# Editing a nanobody against a NADAR domain

A tryptophan in a loop of the target lies among polar and acidic side chains, and the starting nanobody rests a CDR3 histidine against it. The target is a NADAR domain-containing protein from the Terrabacteria group. Nothing here is measured in a lab: both the structures and the effects of edits are computer predictions.

Target sequence: MTIYFYQVDQPYGVFSNFSPHPITLDGYRWPTVEHYYQAQKFVGTRDAALVAKIRELPHPMLAAQTGRNPRYQRRPDWEQVKCNVMLKAVQCKFFSHPELAQMLLQTGTAALVENSPIDTYWGCGPNGTGCNHLGQILMQVRQELASCPAHPLLNH

Starting nanobody: EVQLVESGGGLVQAGGSLRLSCAASGFTIRGYLVTWYRQAPGKEREWVAAIDYSDDTFYADSVKGRFTISRDNSKNTVYLQMNSLKPEDTAVYYCNVDLENSHSGDGPYWGQGTQVTVSS

Predicted structure:
């Protein structure tokens, strides 16, 4: 069975990085996974001031639009670290929100696919043949949750 | 073909009002965040107001209390009501939608813009 997700307001939309589920990383609270992911592009660069500005944006699409703006230069190692950055943020999201952890576990063994019409790295792309790295990360986190005897957020 | 067409700009005196329209075609705006940006001469394009798929609205601090964004799904159109206009609001105003909820996808769709000029 395959579960497709994409838009936040559609079924399984909470698996999107745009879902409004704050995470705490690097000493700061981030409104969404997307805010964190896009901000990390600029750490240690001439545009490092964008890190805090992106964190303060009121919507994850504004964060994504800022992070994709070609005017700003990404850190030179971005292509090497972006998958680990995404994994760290997605782990934090699902371990920090017990309702989301339960929803992810309830998908059982289903394949999870980001149904992006364009993105072939994170999603399935226009032909369904993309790498689906976000779906792979979600399935990895699902396994980690199933193996955790005590979910950190569940203690509160 | 995805298109966004802005209209409603013009010349207005300080303290006046204008209502901008962003008419969408080639997609249904109901499921997406629609954002108004503006760009004054020699400055970077900046975010002004946004409305998301749940009709939650967001405003930059410089326009809070003066601007109101709304959406009419039956007309596939987003509006920006601009009240108490100031000379610093002078800019080309663009509406924007990003049909890709992706962290690395192609850029958003933009209209051609509509000029707002606020005289003192």
């Amino acid at each position: 069975m395959t579960i497709y997700f994409y838009q936040v307001d559609q079924p399984y939309g909470v698996f999107s990085n745009f879902s409004p589920h704050p995470i705490t990383l690097d000493g700061y609270r981030w409104p969404t996974v997307e805010h964190y992911y896009q901000a990390q592009k600029f750490v240690g660069t001439r545009d490092a001031a964008l890190v805090a500005k992106i964190r303060e944006l009121p919507h994850p699409m504004l964060a994504a639009q800022t992070g994709r703006n070609p005017r700003y230069q990404r850190r030179p190692d971005w292509e090497q670290v972006k998958c680990n950055v995404m994994l760290k943020a997605v782990q934090c999201k699902f371990f920090s929100h017990p309702e989301l952890a339960q929803m992810l576990l309830q998908t059982g063994t289903a394949a999870l696919v980001e149904n992006s019409p364009i993105d072939t790295y994170w999603g399935c792309g226009p032909n369904g043949t993309g790498c689906n790295h976000l779906g792979q990360i979600l399935m990895q986190v699902r396994q980690e949750l199933a193996s955790c005897p005590a979910h950190p957020l569940l203690n509160h | 073909e995805v298109q966004l067409v802005e209209s409603g700009g013009g010349l207005v005196q300080a303290g006046g009002s204008l209502r901008l329209s962003c008419a969408a075609s080639g997609f249904t705006i109901r499921g997406y965040l629609v954002t108004w940006y503006r760009q004054a001469p020699g400055k970077e394009r900046e975010w002004v107001a946004a409305i998301d798929y749940s009709d939650d609205t967001f405003y930059a601090d410089s326009v809070k209390g003066r601007f109101t964004i709304s959406r009419d799904n039956s007309k596939n159109t987003v509006y920006l009501q601009m009240n108490s206009l100031k000379p610093e609001d002078t800019a080309v105003y663009y509406c924007n939608v990003d049909l890709e909820n992706s962290h690395s996808g192609d850029g958003p769709y933009w209209g051609q813009g509509t000029q707002v000029t606020v005289s003192s």

Residues are numbered sequentially along each chain, not by an antibody scheme. The histidine is binder H103, which touches target W122 and hydrogen-bonds to target N17 and E34. Elsewhere, binder L33, W47 and F58 cover a patch made of target P58, H59, M61 and L62, while binder D98 forms a salt bridge with target R68. Each mutant is built from the best design so far, the incumbent, and compared with it.

## P108Y

P108Y leaves predicted binding about the same. The CDR3 proline only grazes target R68, whereas tyrosine lies against it, and binder Y37 gains packing with target Q65. The extra contact brings no clear benefit, so the starting design remains the incumbent.

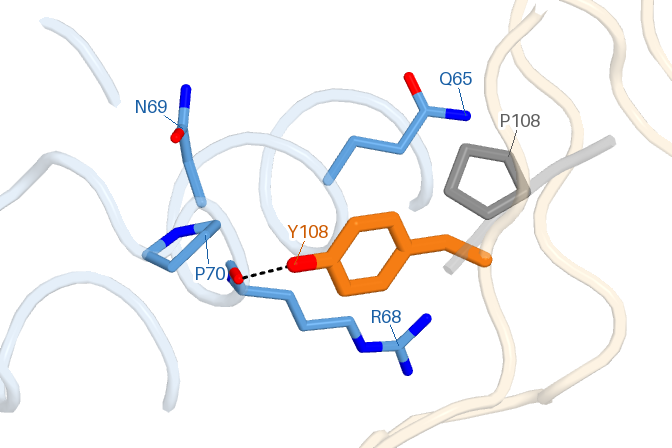
P108Y beside target Q65 and R68, with the old side chain gray, the new one orange and target residues blue. Dashes in these pictures mark polar contacts in a single prediction; only those that persist from model to model count as bonds in the text.

## L33S+N101W

This pair is predicted to diminish binding sharply and is dropped. In the incumbent, binder L33 in CDR1 contacts target H59 and M61, and binder N101 in CDR3 sits against target F18 and M61. The mutant cannot be placed reliably on the target. Serine may remove useful nonpolar surface, or tryptophan may crowd the loop, but the two effects cannot be separated.

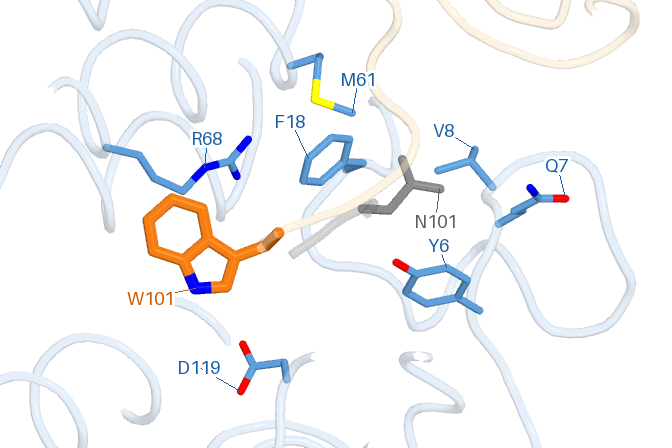
N101W, overlaid on the earlier design's pose, near target Y6, F18 and M61.

## N96H+D98Y

Predicted binding also diminishes greatly with N96H+D98Y, so the incumbent stands. The original CDR3 residues have complementary partners: binder N96 hydrogen-bonds to target Q65, and binder D98 pairs with the positive charge of target R68. No trustworthy pose emerges for the mutant. Losing the charge and enlarging both side chains are plausible causes.

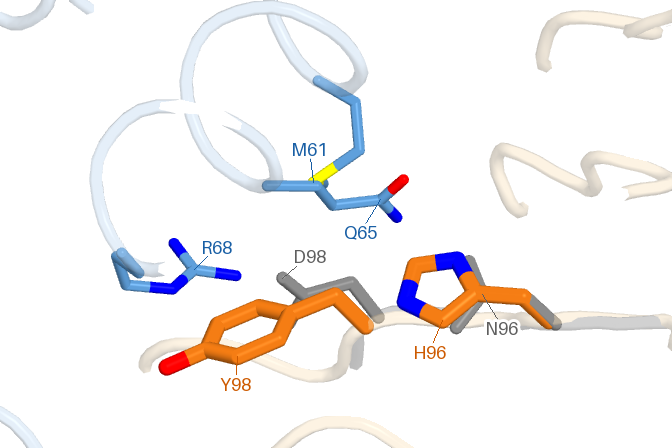
N96H+D98Y, overlaid on the earlier design's pose, with target M61, Q65 and R68.

## N101Q

N101Q is predicted to boost binding, and this mutant becomes the incumbent. Glutamine preserves the backbone hydrogen bond to target Y6 and the contacts with target F18 and M61. It adds packing against Y6 and a hydrogen bond to the backbone of target V8. One extra methylene probably lets the amide reach a partner that asparagine cannot.

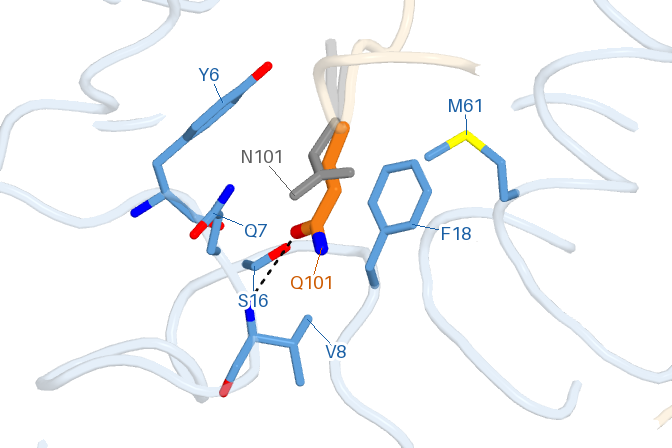
N101Q among target Y6, V8, F18 and M61.

## D52N+Q101E

Together, these edits strongly diminish predicted binding, and neither is kept. Binder D52 in CDR2 only brushes target H59 in the incumbent, while binder Q101 has its bond to the target V8 backbone. The mutant's placement is too uncertain to interpret. Glutamate resembles glutamine in shape but is charged and lacks the amide's hydrogen-bond donor, which could explain the loss, although D52N may contribute.

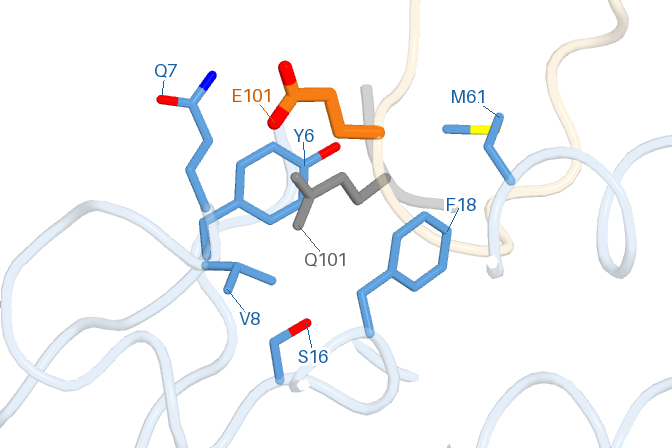
Q101E with target Y6, V8, F18 and M61.

## F58H

F58H is predicted to diminish binding and is set aside. Like phenylalanine, histidine at this CDR2 position lies against target P58 and H59, though binder E100 loses its packing with target Y6. A smaller, more polar ring may be a poorer cover for the two target rings.

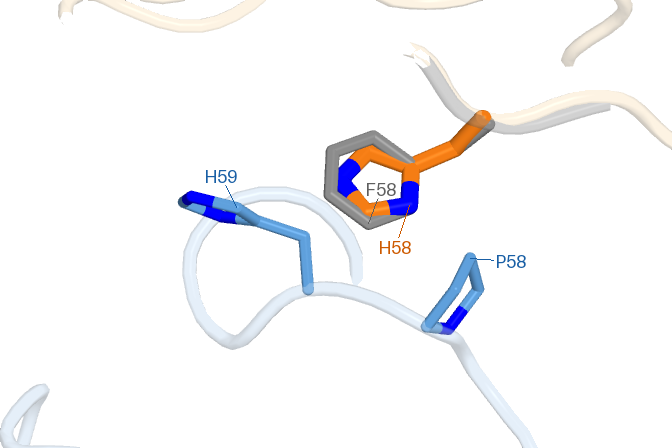
Binder edit F58H next to target P58 and H59.

## F58L

With F58L, predicted binding diminishes steeply, so phenylalanine stays. Leucine still reaches target P58 and H59, while framework residue E44 of the binder stops packing against target R71. The local contacts do not explain so large a drop. Read alongside F58H, it suggests that this position needs a side chain both flat and nonpolar.

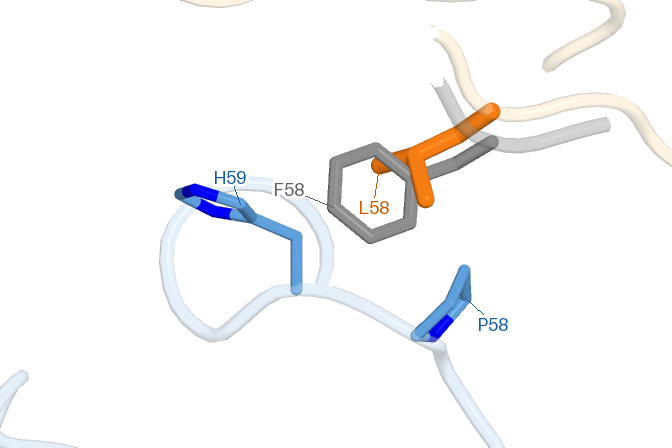
Binder edit F58L facing target P58 and H59.

## S102T

S102T makes no appreciable difference to predicted binding and is not carried forward. Serine and threonine both make a backbone hydrogen bond to target R68. There appears to be room for an added methyl group, but little to gain from it.

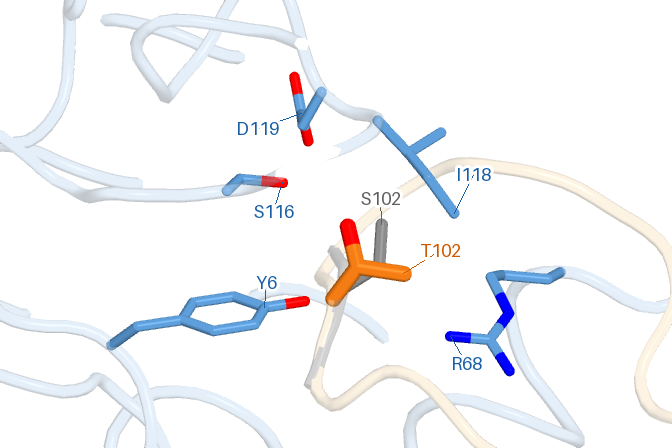
S102T near target R68, I118 and D119.

## S102Y

Tyrosine at the same position is predicted to diminish binding severely, and the incumbent holds. Where binder S102 has its backbone bond to target R68, the mutant offers no dependable pose to inspect. Since threonine is tolerated, the likely problem is the bulk of a ring right beside binder H103.

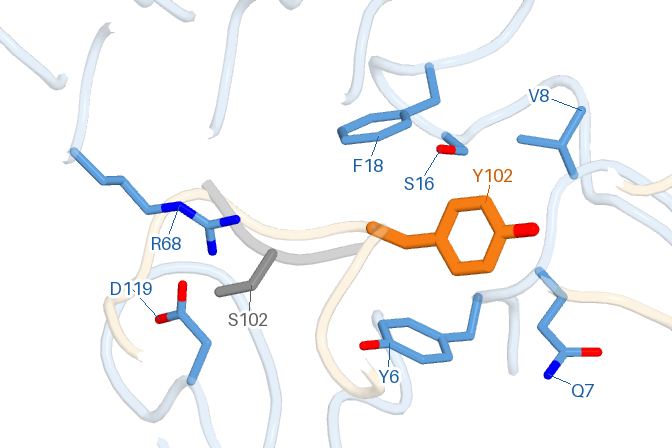
S102Y with target Y6, F18, R68 and D119.

## E100P+Q101N

This mutant diminishes predicted binding and is discarded. Binder E100 lies along target Y6, P117 and I118, but proline retains only I118. The restored asparagine at binder position 101 loses glutamine's contacts and merely skims target I118. Binder H103 also loses its hydrogen bonds to target E34 and Q38 and its packing with N17. Undoing N101Q could explain the decline by itself, though proline's rigid backbone may also reshape the loop.

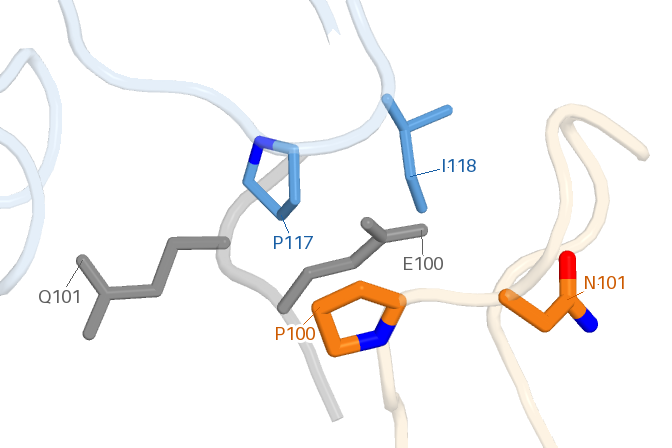
E100P+Q101N near target P117 and I118, with the old binder overlaid on the new pose.

## S102Q

S102Q is expected to diminish binding, so serine remains. Glutamine trades the backbone bond to target R68 for hydrogen bonds to target S16 and E114 and packing with S16 and F18. Meanwhile, binder E100 loses target P117 and I118, and binder H103 gains a backbone bond to target E34 but loses packing with N17. The longer side chain seems to find partners at its neighbors' expense, consistent with a preference for small residues here.

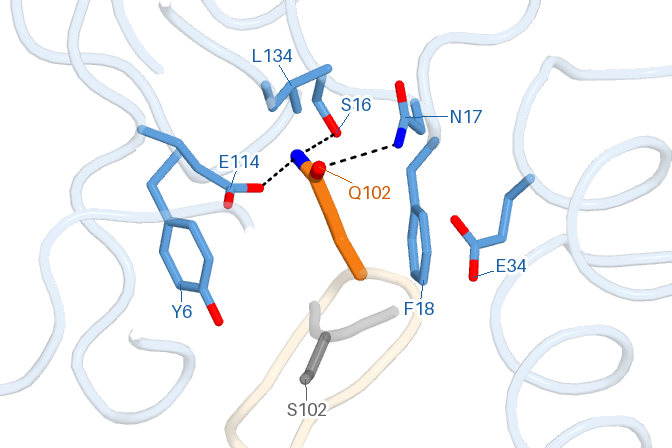
S102Q among target S16, N17, F18 and E114.

## T35D+G105D

Adding these two aspartates is predicted to diminish binding heavily, and both are dropped. In the incumbent, binder T35 lightly touches target L62 and Q65, as binder G105 does target R68. The mutant has no reliable placement. Burying a charge may be costly at either position, or the loop may need glycine's flexibility.

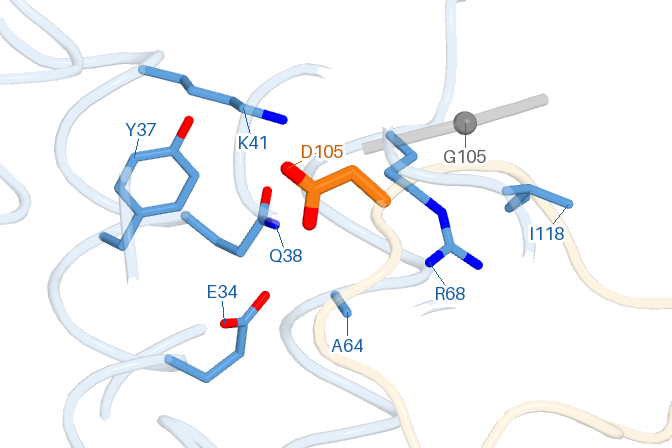
G105D, overlaid on the earlier design's pose, near target E34, Q38 and R68.

## Y32T+Y53W

Y32T+Y53W gives a large boost to predicted binding, and both edits enter the incumbent. Binder Y32 has only a glancing contact with target Q7, and threonine has no consistent partner. In CDR2, binder Y53 rests on target D9, whereas tryptophan spans target V8 and H59.

The CDR3 contacts shift too. Binder D98 gains a hydrogen bond to target Q65 and binder S102 meets target I118, while binder Q101 gives up packing with target Y6, F18 and M61. The broad indole ring plausibly links two parts of the site, but neither edit is tested alone, so the credit belongs to the pair.

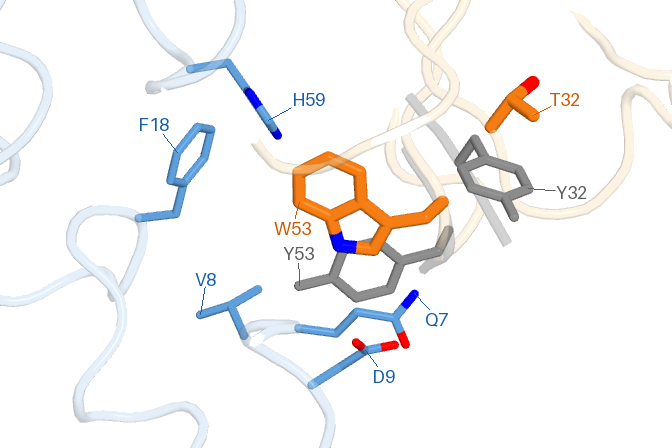
Y32T+Y53W with target Q7, V8, D9 and H59.

## L33F

L33F is predicted to boost binding and joins the incumbent. Phenylalanine keeps leucine's contacts with target H59 and M61 and extends to L62, while binder W53 gains contact with target F18. The larger ring probably fills this mostly nonpolar patch more completely.

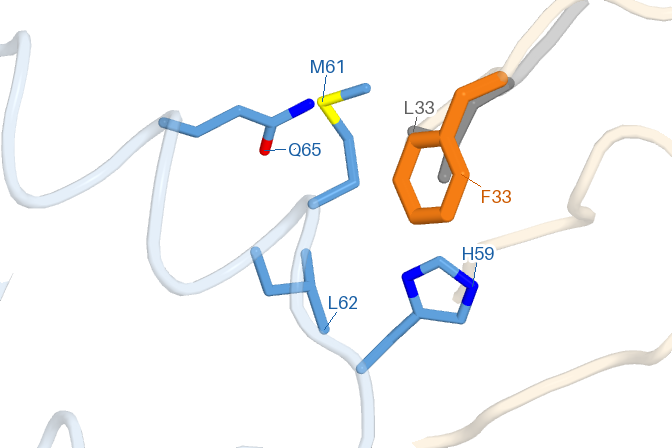
L33F against target H59, M61 and L62.

## F33I+D98I

The two isoleucines greatly diminish predicted binding, leaving the incumbent in place. At binder position 33, isoleucine keeps target M61 but loses H59 and L62. At binder position 98, it touches target Q65 but forfeits the hydrogen bond there, the M61 contact and the R68 salt bridge. Binder Q101 also loses a hydrogen bond to target D9. Poorer coverage and lost polar pairing probably outweigh the packing gained elsewhere in CDR3, though each edit's share is unknown.

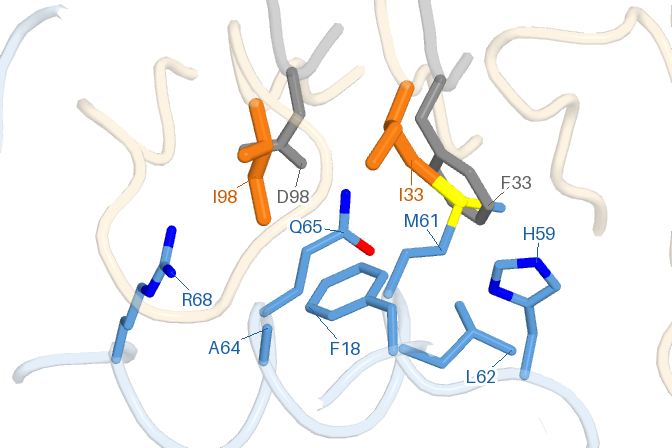
F33I+D98I with target H59, M61, L62, Q65 and R68.

## What the target wants

The best design overall is Y32T+L33F+Y53W+N101Q. Its interface is modelled with confidence, and its predicted binding is far better than that of the starting nanobody.

Final sequence: EVQLVESGGGLVQAGGSLRLSCAASGFTIRGTFVTWYRQAPGKEREWVAAIDWSDDTFYADSVKGRFTISRDNSKNTVYLQMNSLKPEDTAVYYCNVDLEQSHSGDGPYWGQGTQVTVSS

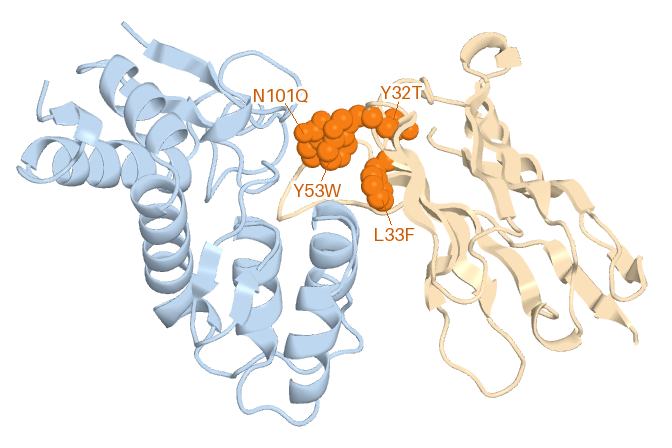
The final complex, with the target pale blue, the binder pale orange and the side chains of Y32T+L33F+Y53W+N101Q as orange spheres.

The predictions favor aromatic side chains around target H59. Binder F33 covers target H59, M61 and L62, and binder F58 covers target P58 and H59, with binder W47 alongside. Binder W53, introduced together with T32, reaches across to target V8, D9 and F18.

They also favor well-matched polar partners. Binder T35, Y37, N96 and D98 hydrogen-bond to target Q65, and D98 supplies a negative charge for target R68. Binder Q101 offers a neutral amide long enough to reach target V8 and D9. A small residue at binder position 102 appears to keep its neighbors seated: E100 on target Y6, P117 and I118, and H103, never itself edited, among target N17, E34, E114 and W122.

The predictions argue against histidine or leucine at binder position 58 and large side chains at 102. Less firmly, because the evidence comes from paired edits, they disfavor shrinking binder residue 33, replacing N96 or D98, putting proline at 100, placing tryptophan or glutamate at 101, and adding aspartates at 35 and 105.